Client: The target is a bacterial PIN domain-containing protein: MKLLLDTHTFLWWTGASERLSERVDSLLADPSNELILSVARVWEMQIKLQLGKLNLELPLRELIETQQQTNNMQLLPIQVTHVWALENLPIAHKDPFDRILIAQATVEQHPLLSIDAIFDAYPVNRVW

The starting minibinder is: QLPIFKVKSNNLEEIKKVAEKARKEYRRLIKEGKVGSKRDKKIFKLKYINTETNKTISMRVRL

Computed backbone of the complex, before any changes:
């Protein structure tokens, strides 16, 4: 399966795997599954690092590149088709990083591995 | 049990090589019957020391 990782899922996979659900941990551990991280989440993490709201053992670039090289994690760029899909989302709410992630999950039809039940309000397959 | 490997913090090629060495060694331990669970046959913990900081880094590596 092609698994789209939320920010917390990625961070816990890399440094706090005891915080993952048993289901999500098993999915991530299976090498037959593709690990996919949105560039929008990398951007969000970069902002949080600069604001002092996130601390990492490795620089973010090294953490990402190490996962790409050792676990074949793929980055999902923002494509214009993802941007057009925002038109179908309710305007009343949300962090733009969440909104683009929802759009990407919808367009790409990947399960979204996220603890955040707020995604259940959208046509995404949230797994936890 | 796997050894602790040595790398530089900014040398991605060295981390990739160490991960492959560790993967080969872990597959040998599986063949020798030293790994029991289904989950432990899919993923293992790689430990390496960053020689610039003397910091040990742990990461999970899928087979």
């Amino acid at each position: 399966m092609k698994l789209l990782l939320d920010t917390h899922t990625f961070l816990w996979w890399t440094g706090a795997s005891e915080r993952l659900s048993e289901r999500v941990d098993s999915l991530l551990a299976d090498p037959s599954n593709e690990l996919i991280l949105s560039v929008a989440r990398v951007w969000e993490m970069q902002i949080k690092l600069q604001l002092g709201k996130l601390n990492l053992e490795l620089p973010l670039r090294e953490l990402i590149e190490t996962q790409q090289q050792t676990n074949n994690m793929q980055l999902l760029p923002i494509q214009v088709t993802h941007v057009w899909a925002l038109e179908n989302l309710p305007i009343a709410h949300k962090d733009p990083f969440d909104r683009i992630l929802i759009a990407q999950a919808t367009v790409e039809q990947h399960p979204l591995l996220s603890i955040d039940a707020i995604f259940d309000a959208y046509p995404v397959n949230r797994v936890w | 049990q796997l050894p602790i490997f040595k790398v530089k913090s900014n040398n991605l090629e060295e981390i990739k090589k160490v991960a492959e060495k560790a993967r080969k060694e872990y597959r040998r331990l599986i063949k020798e019957g030293k790994v029991g669970s289904k989950r432990d046959k899919k993923i293992f913990k790689l430990k390496y020391i960053n020689t610039e900081t003397n910091k040990t880094i742990s990461m999970r590596v899928r087979l």

Consultant: All structures and binding effects discussed here are computed, not measured.

Client: What do the binder mutations Arg60Tyr and Arg62Gln do?

Consultant: Predicted binding is far weaker. In the binder's third strand, Arg60 originally pairs with target Asp25 and lies against Trp13 and Ser17. Arg62 rests on target Trp13, Ala29, Pro31 and Leu35 and hydrogen-bonds to the backbone of Leu28, Asp30, Asn33 and Asn71. The variant has no reliable bound structure. Neither replacement offers arginine's charge or its array of hydrogen-bond donors, which probably matters, though their effects cannot be separated.

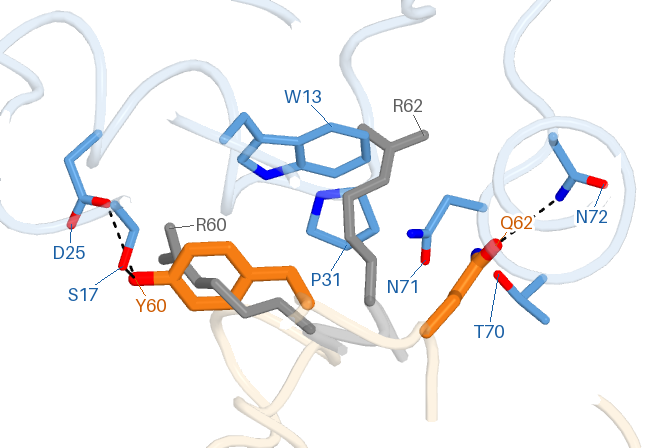
Arg60Tyr and Arg62Gln near target Trp13, Asp25, Pro31 and Asn71, with old side chains gray, new ones orange and target residues blue. In every panel, a dashed line is a polar contact in that particular model; the text follows the consensus of the predictions, so the two can differ.

Client: What about Val7Ala with Lys45Ile?

Consultant: Predicted affinity rises, and this becomes the current lead. Neither strand position holds a steady target contact before or after, so the benefit may be indirect. Binder Ile15 now meets target Gln69 and Thr70, and binder Val61 meets Thr70, while binder Arg39 loses its salt bridge to target Asp25.

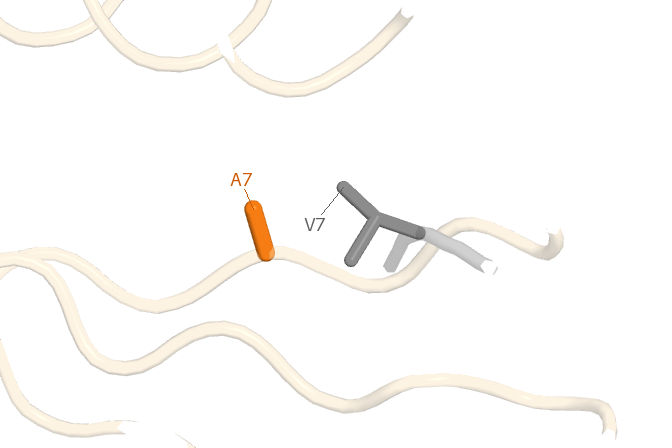
Val7Ala, with the old binder overlaid on the new pose and no target residue close enough to show.

Client: And Leu12His with Val61Tyr?

Consultant: The modelled interface deteriorates sharply, leaving no dependable pose. Leu12, in the binder's first helix, grazes target Glu62, Glu65 and Thr66 in the current lead, and binder Val61 sits against target Thr70. A polar histidine or a bulky tyrosine may fit poorly there.

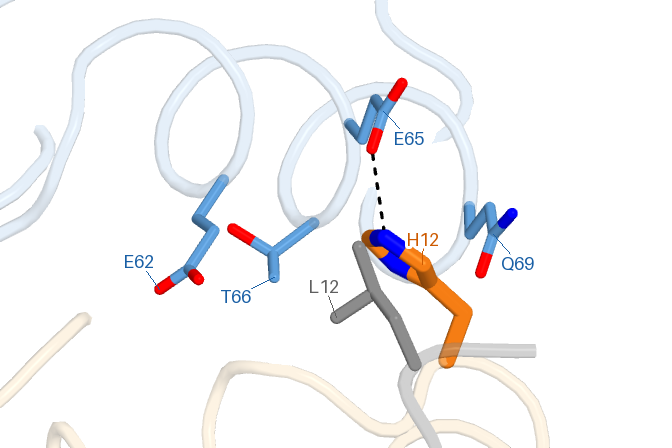
Leu12His beside target Glu62, Glu65, Thr66 and Gln69.

Client: How do Asn11Ser, Lys17Glu and Ile43Ser fare?

Consultant: The predicted effect is negative. Binder Ile43, in the second strand, leans on target Ala29, which the smaller serine only brushes. The other two positions have no lasting contact. Binder Arg39 regains target Asp25, but binder Ile15 and Val61 lose their new packing. No single mutation can be blamed.

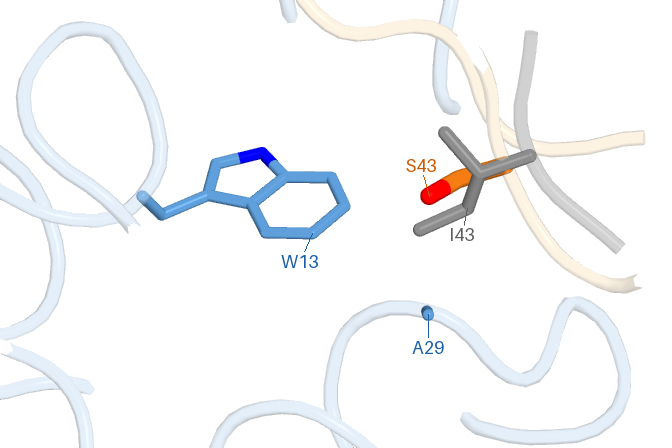
Ile43Ser near target Trp13 and Ala29.

Client: What happens with Ile15Leu, Lys41Met and Lys42Glu?

Consultant: Predicted affinity falls. Binder Ile15 nestles against target Thr66, Gln69 and Thr70, whereas leucine, branched differently, keeps no steady hold. In the binder's second helix, Glu42 loses lysine's faint touch on target Ala29 and may be repelled by target Asp30. Position 41 stays out of contact.

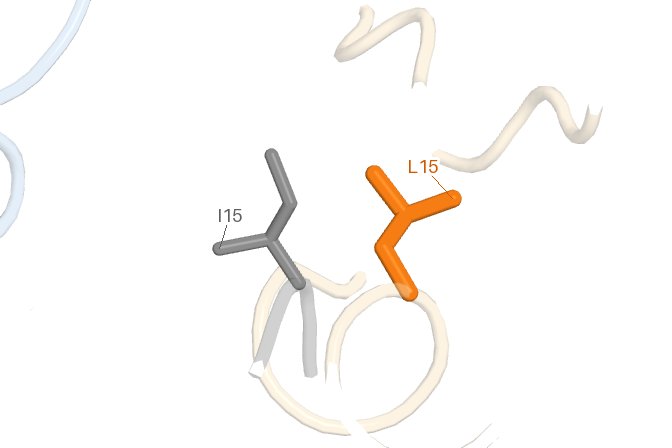
Ile15Leu, with the old binder superimposed on the new pose and no target residue in range.

Client: What do Arg23Gln and Met59Asp do?

Consultant: This variant is less likely to bind, by the model. Binder Arg23 hydrogen-bonds to the backbone of target Thr70, which the shorter glutamine scarcely reaches. Binder Met59 covers target Thr66 and Thr70, while aspartate instead hydrogen-bonds to Gln67 and Thr70. Those bonds may not repay the cost of stripping water from a charged group.

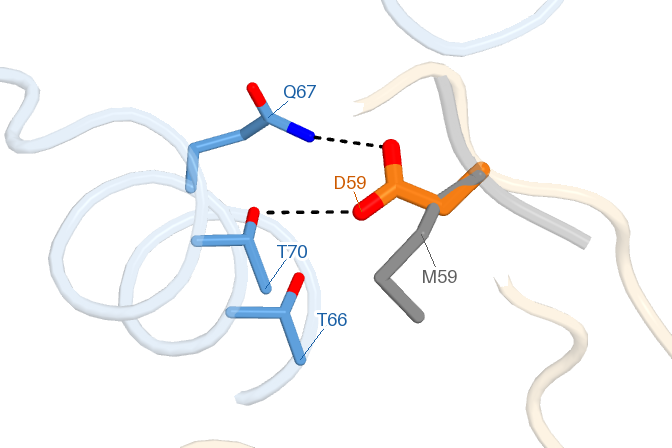
Met59Asp beside target Thr66, Gln67 and Thr70.

Client: And Lys16His, Lys41Ile and Ile43Thr?

Consultant: Predicted binding is weaker. Binder His16 keeps lysine's contact with target Gln69 and adds a hydrogen bond to its backbone, binder Thr43 still meets target Ala29, and position 41 has no steady partner. The cost may lie elsewhere: binder Ile15 loses target Gln69 and Thr70, and binder Arg62 stops packing against target Asn71.

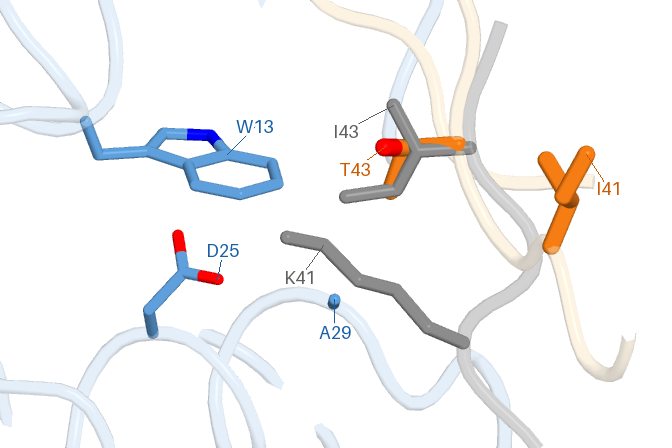
Ile43Thr and Lys41Ile with target Trp13, Asp25 and Ala29.

Client: What about Ala22Gly, Ile43Ser and Asn54Gly?

Consultant: The modelled interface improves, making this the current lead. Neither glycine site has a steady target contact, and binder Ser43 again only skims target Ala29, so isoleucine is evidently dispensable there. Binder Ser9 gains target Leu58 and a hydrogen bond to Glu62, and binder Arg39 replaces Arg60 in bonding to target Ser17. Binder Ile15 gives up target Gln69 and Thr70. The credit belongs to the combination.

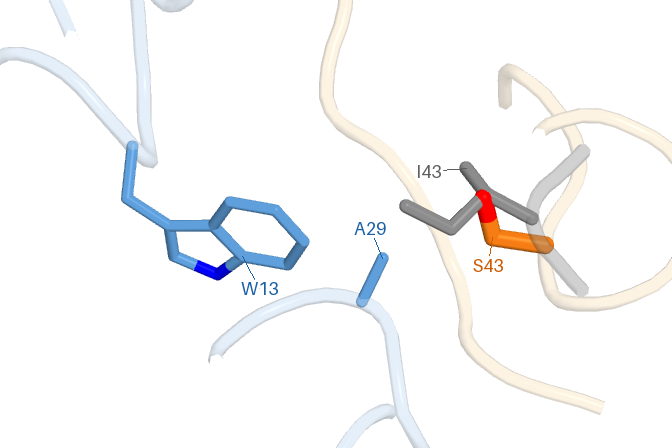
Ile43Ser with target Trp13 and Ala29.

Client: How do Lys17Glu, Glu25Tyr and Ile49Lys compare?

Consultant: Predicted affinity drops. Positions 17 and 25 in the binder's first helix and 49 in its second strand make no steady target contact before or after. Binder Asn10 takes over the bond to target Glu62 from Ser9, and binder Tyr48 leaves target Thr66, but these shifts give no clear cause.

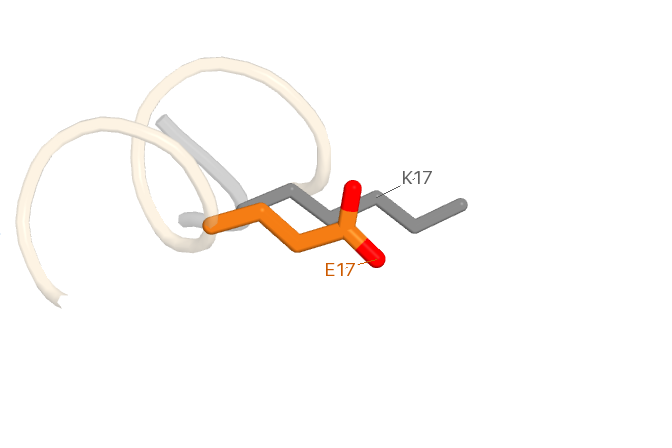
Lys17Glu, with no target residue near enough to draw.

Client: And Asn11Ser, Glu25Tyr and Ser37Lys?

Consultant: The predicted effect is strongly negative. All three positions, including binder loop residues 11 and 37, lack steady target partners. Binder Arg60 gains a salt bridge to target Asp25 and binder Arg39 loses target Ser17, which hardly explains so large a decline.

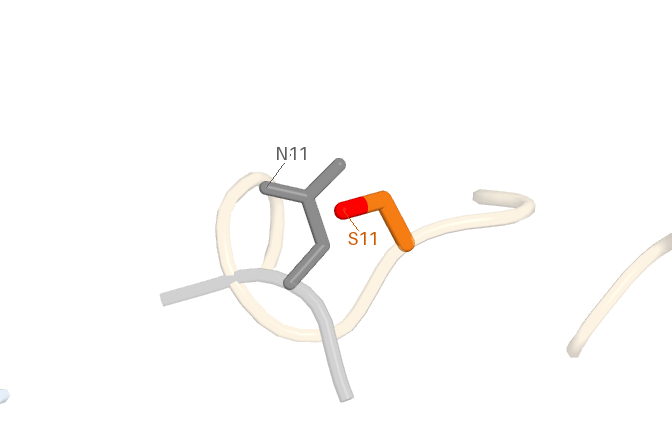
Asn11Ser, with no target residue in range.

Client: What if Lys17Glu accompanies only Glu25Tyr?

Consultant: Predicted binding is much weaker. Neither position engages the target. Binder Arg60 again pairs with target Asp25, but binder Arg39 and Met59 let go of target Ser17 and Thr14, respectively. That salt bridge evidently cannot guarantee a favorable prediction.

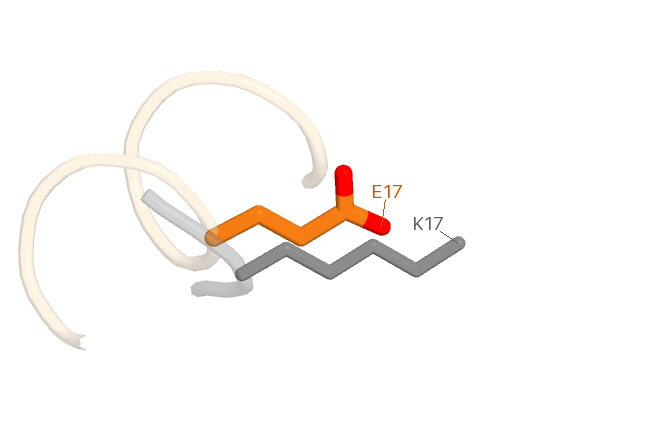
Lys17Glu, with no target residue drawn.

Client: And Asn11Ser with only Glu25Tyr?

Consultant: The modelled interface deteriorates greatly, so Ser37Lys is not needed for the earlier decline. Both sites remain out of steady contact. Binder Met59 trades target Thr14 for Thr70, while binder Arg39 and Tyr48 lose target Ser17 and Thr66, respectively.

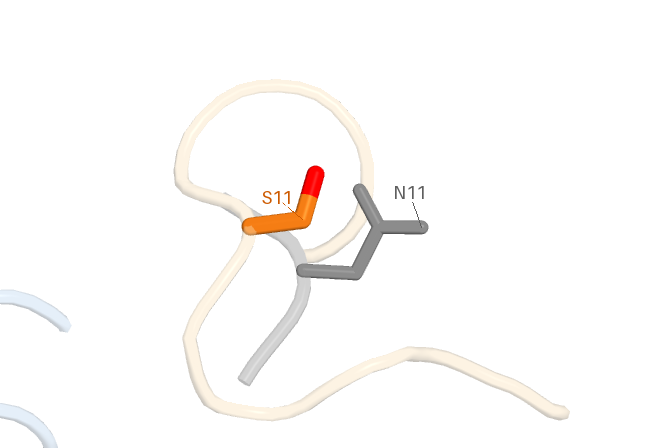
Asn11Ser, with no target residue close enough to show.

Client: What do Ser37Lys and Ile49Lys do together?

Consultant: Predicted affinity falls steeply. Neither lysine finds a stable partner, nor did the residues they replace. Binder Ser9 loses target Leu58 and Glu62, and binder Arg39 loses target Ser17, while other packing is gained. The size of the loss remains unexplained.

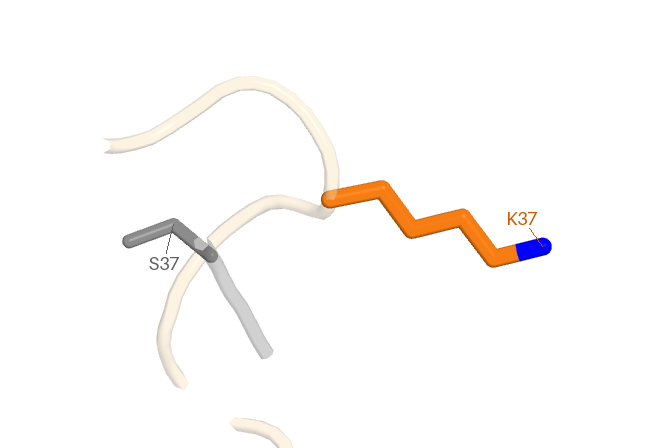
Ser37Lys, with no target residue nearby to draw.

Client: How about Lys17Glu with Ile49Lys?

Consultant: By the model, this variant is far less likely to bind. Again neither site holds the target, and the same binder Ser9 and Arg39 contacts disappear, although binder Met59 gains target Thr66 and Thr70. The mutations may act through the binder's own fold.

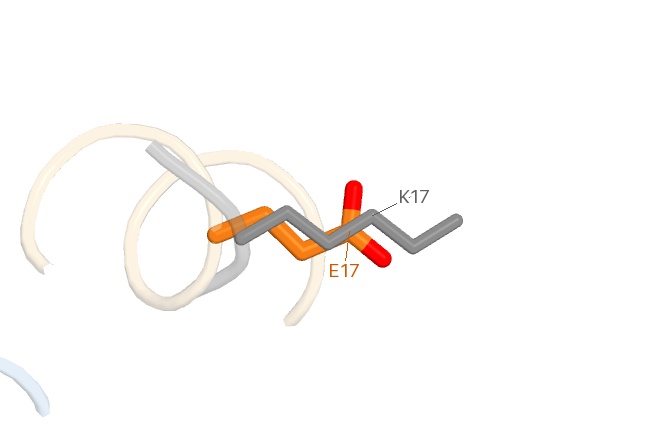
Lys17Glu, without any target residue in range.

Client: What about Lys16Asn and Leu63Gly?

Consultant: Predicted binding weakens. Binder Asn16 still rests against target Gln69, and the binder's terminal residue only grazes target Pro31 as either leucine or glycine. Binder Ser9 and Arg39 again lose their partners, but the mutated sites themselves reveal little.

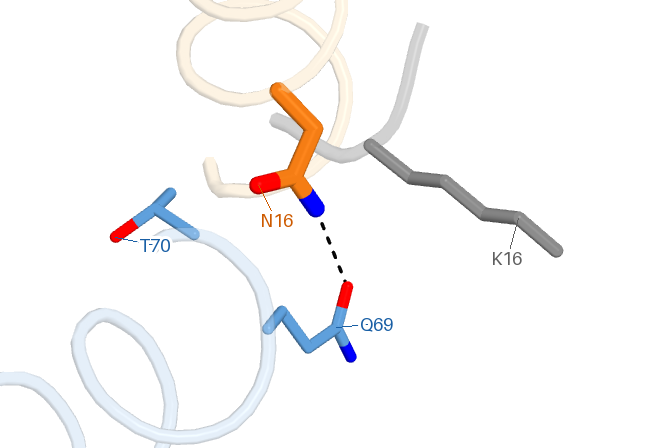
Lys16Asn beside target Gln69 and Thr70.

Client: And Glu25Tyr with Ile49Lys?

Consultant: The predicted effect is positive, and this becomes the current lead. Neither residue contacts the target steadily. Binder Asn10 replaces Ser9 against target Leu58 and Glu62, and binder Leu12 gains target Thr66. Binder Arg39 loses target Ser17 here too, so that loss alone cannot explain the earlier declines. The same pair fares worse with Lys17Glu added, which marks that mutation as unfavorable in this setting, perhaps because it adds negative charge near an acidic target surface.

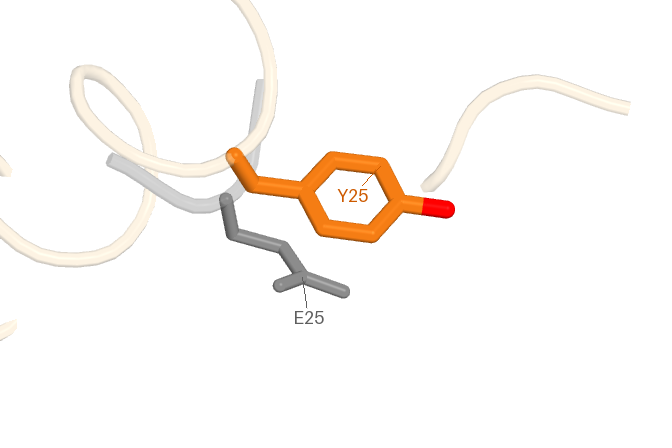
Glu25Tyr, with no target residue close enough to draw.

Client: Which design is best overall?

Consultant: That last variant, with far stronger predicted binding than the start and a confidently modelled interface. It carries Val7Ala, Ala22Gly, Glu25Tyr, Ile43Ser, Lys45Ile, Ile49Lys and Asn54Gly: QLPIFKAKSNNLEEIKKVAEKGRKYYRRLIKEGKVGSKRDKKSFILKYKNTETGKTISMRVRL

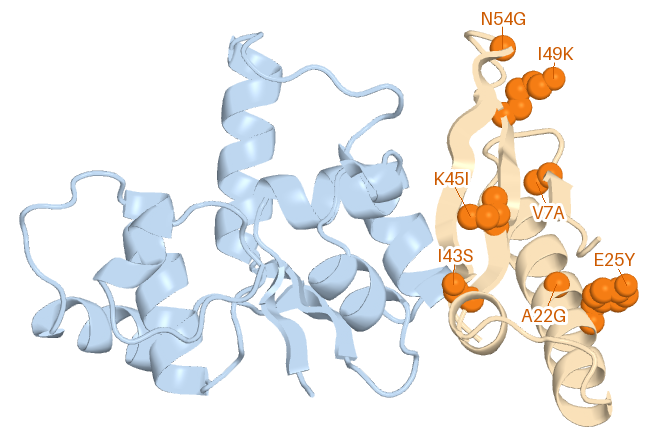
The final complex, with the target pale blue, the binder pale orange and side chains that differ from the start as orange spheres.

Client: So what does this target want from a binder?

Consultant: The predictions favor arginines at binder positions 60 and 62, both against target Trp13, one pairing with Asp25 and the other bonding to backbone around Leu28 to Asn33 and at Asn71. They favor nonpolar Leu12 and Met59 along the target helix from Glu65 to Thr70, with binder Lys16 and Arg23 donating hydrogen bonds to target Gln69 and Thr70. Binder Tyr48 and Ile57 cover target Leu58. Polar side chains meet the target's acids: binder Asn10 at Glu62, Lys42 at Asp30, and Asn50, Thr53 and Lys55 at Glu57.

The predictions disfavor replacing both arginines, pairing histidine at binder position 12 with tyrosine at 61, and introducing acids at 17, 42 or 59, though only the effect at 17 is isolated. Positions outside the interface also matter, and are best judged in combination: Glu25Tyr and Ile49Lys raise predicted affinity as a pair, yet each appears in variants that lower it sharply.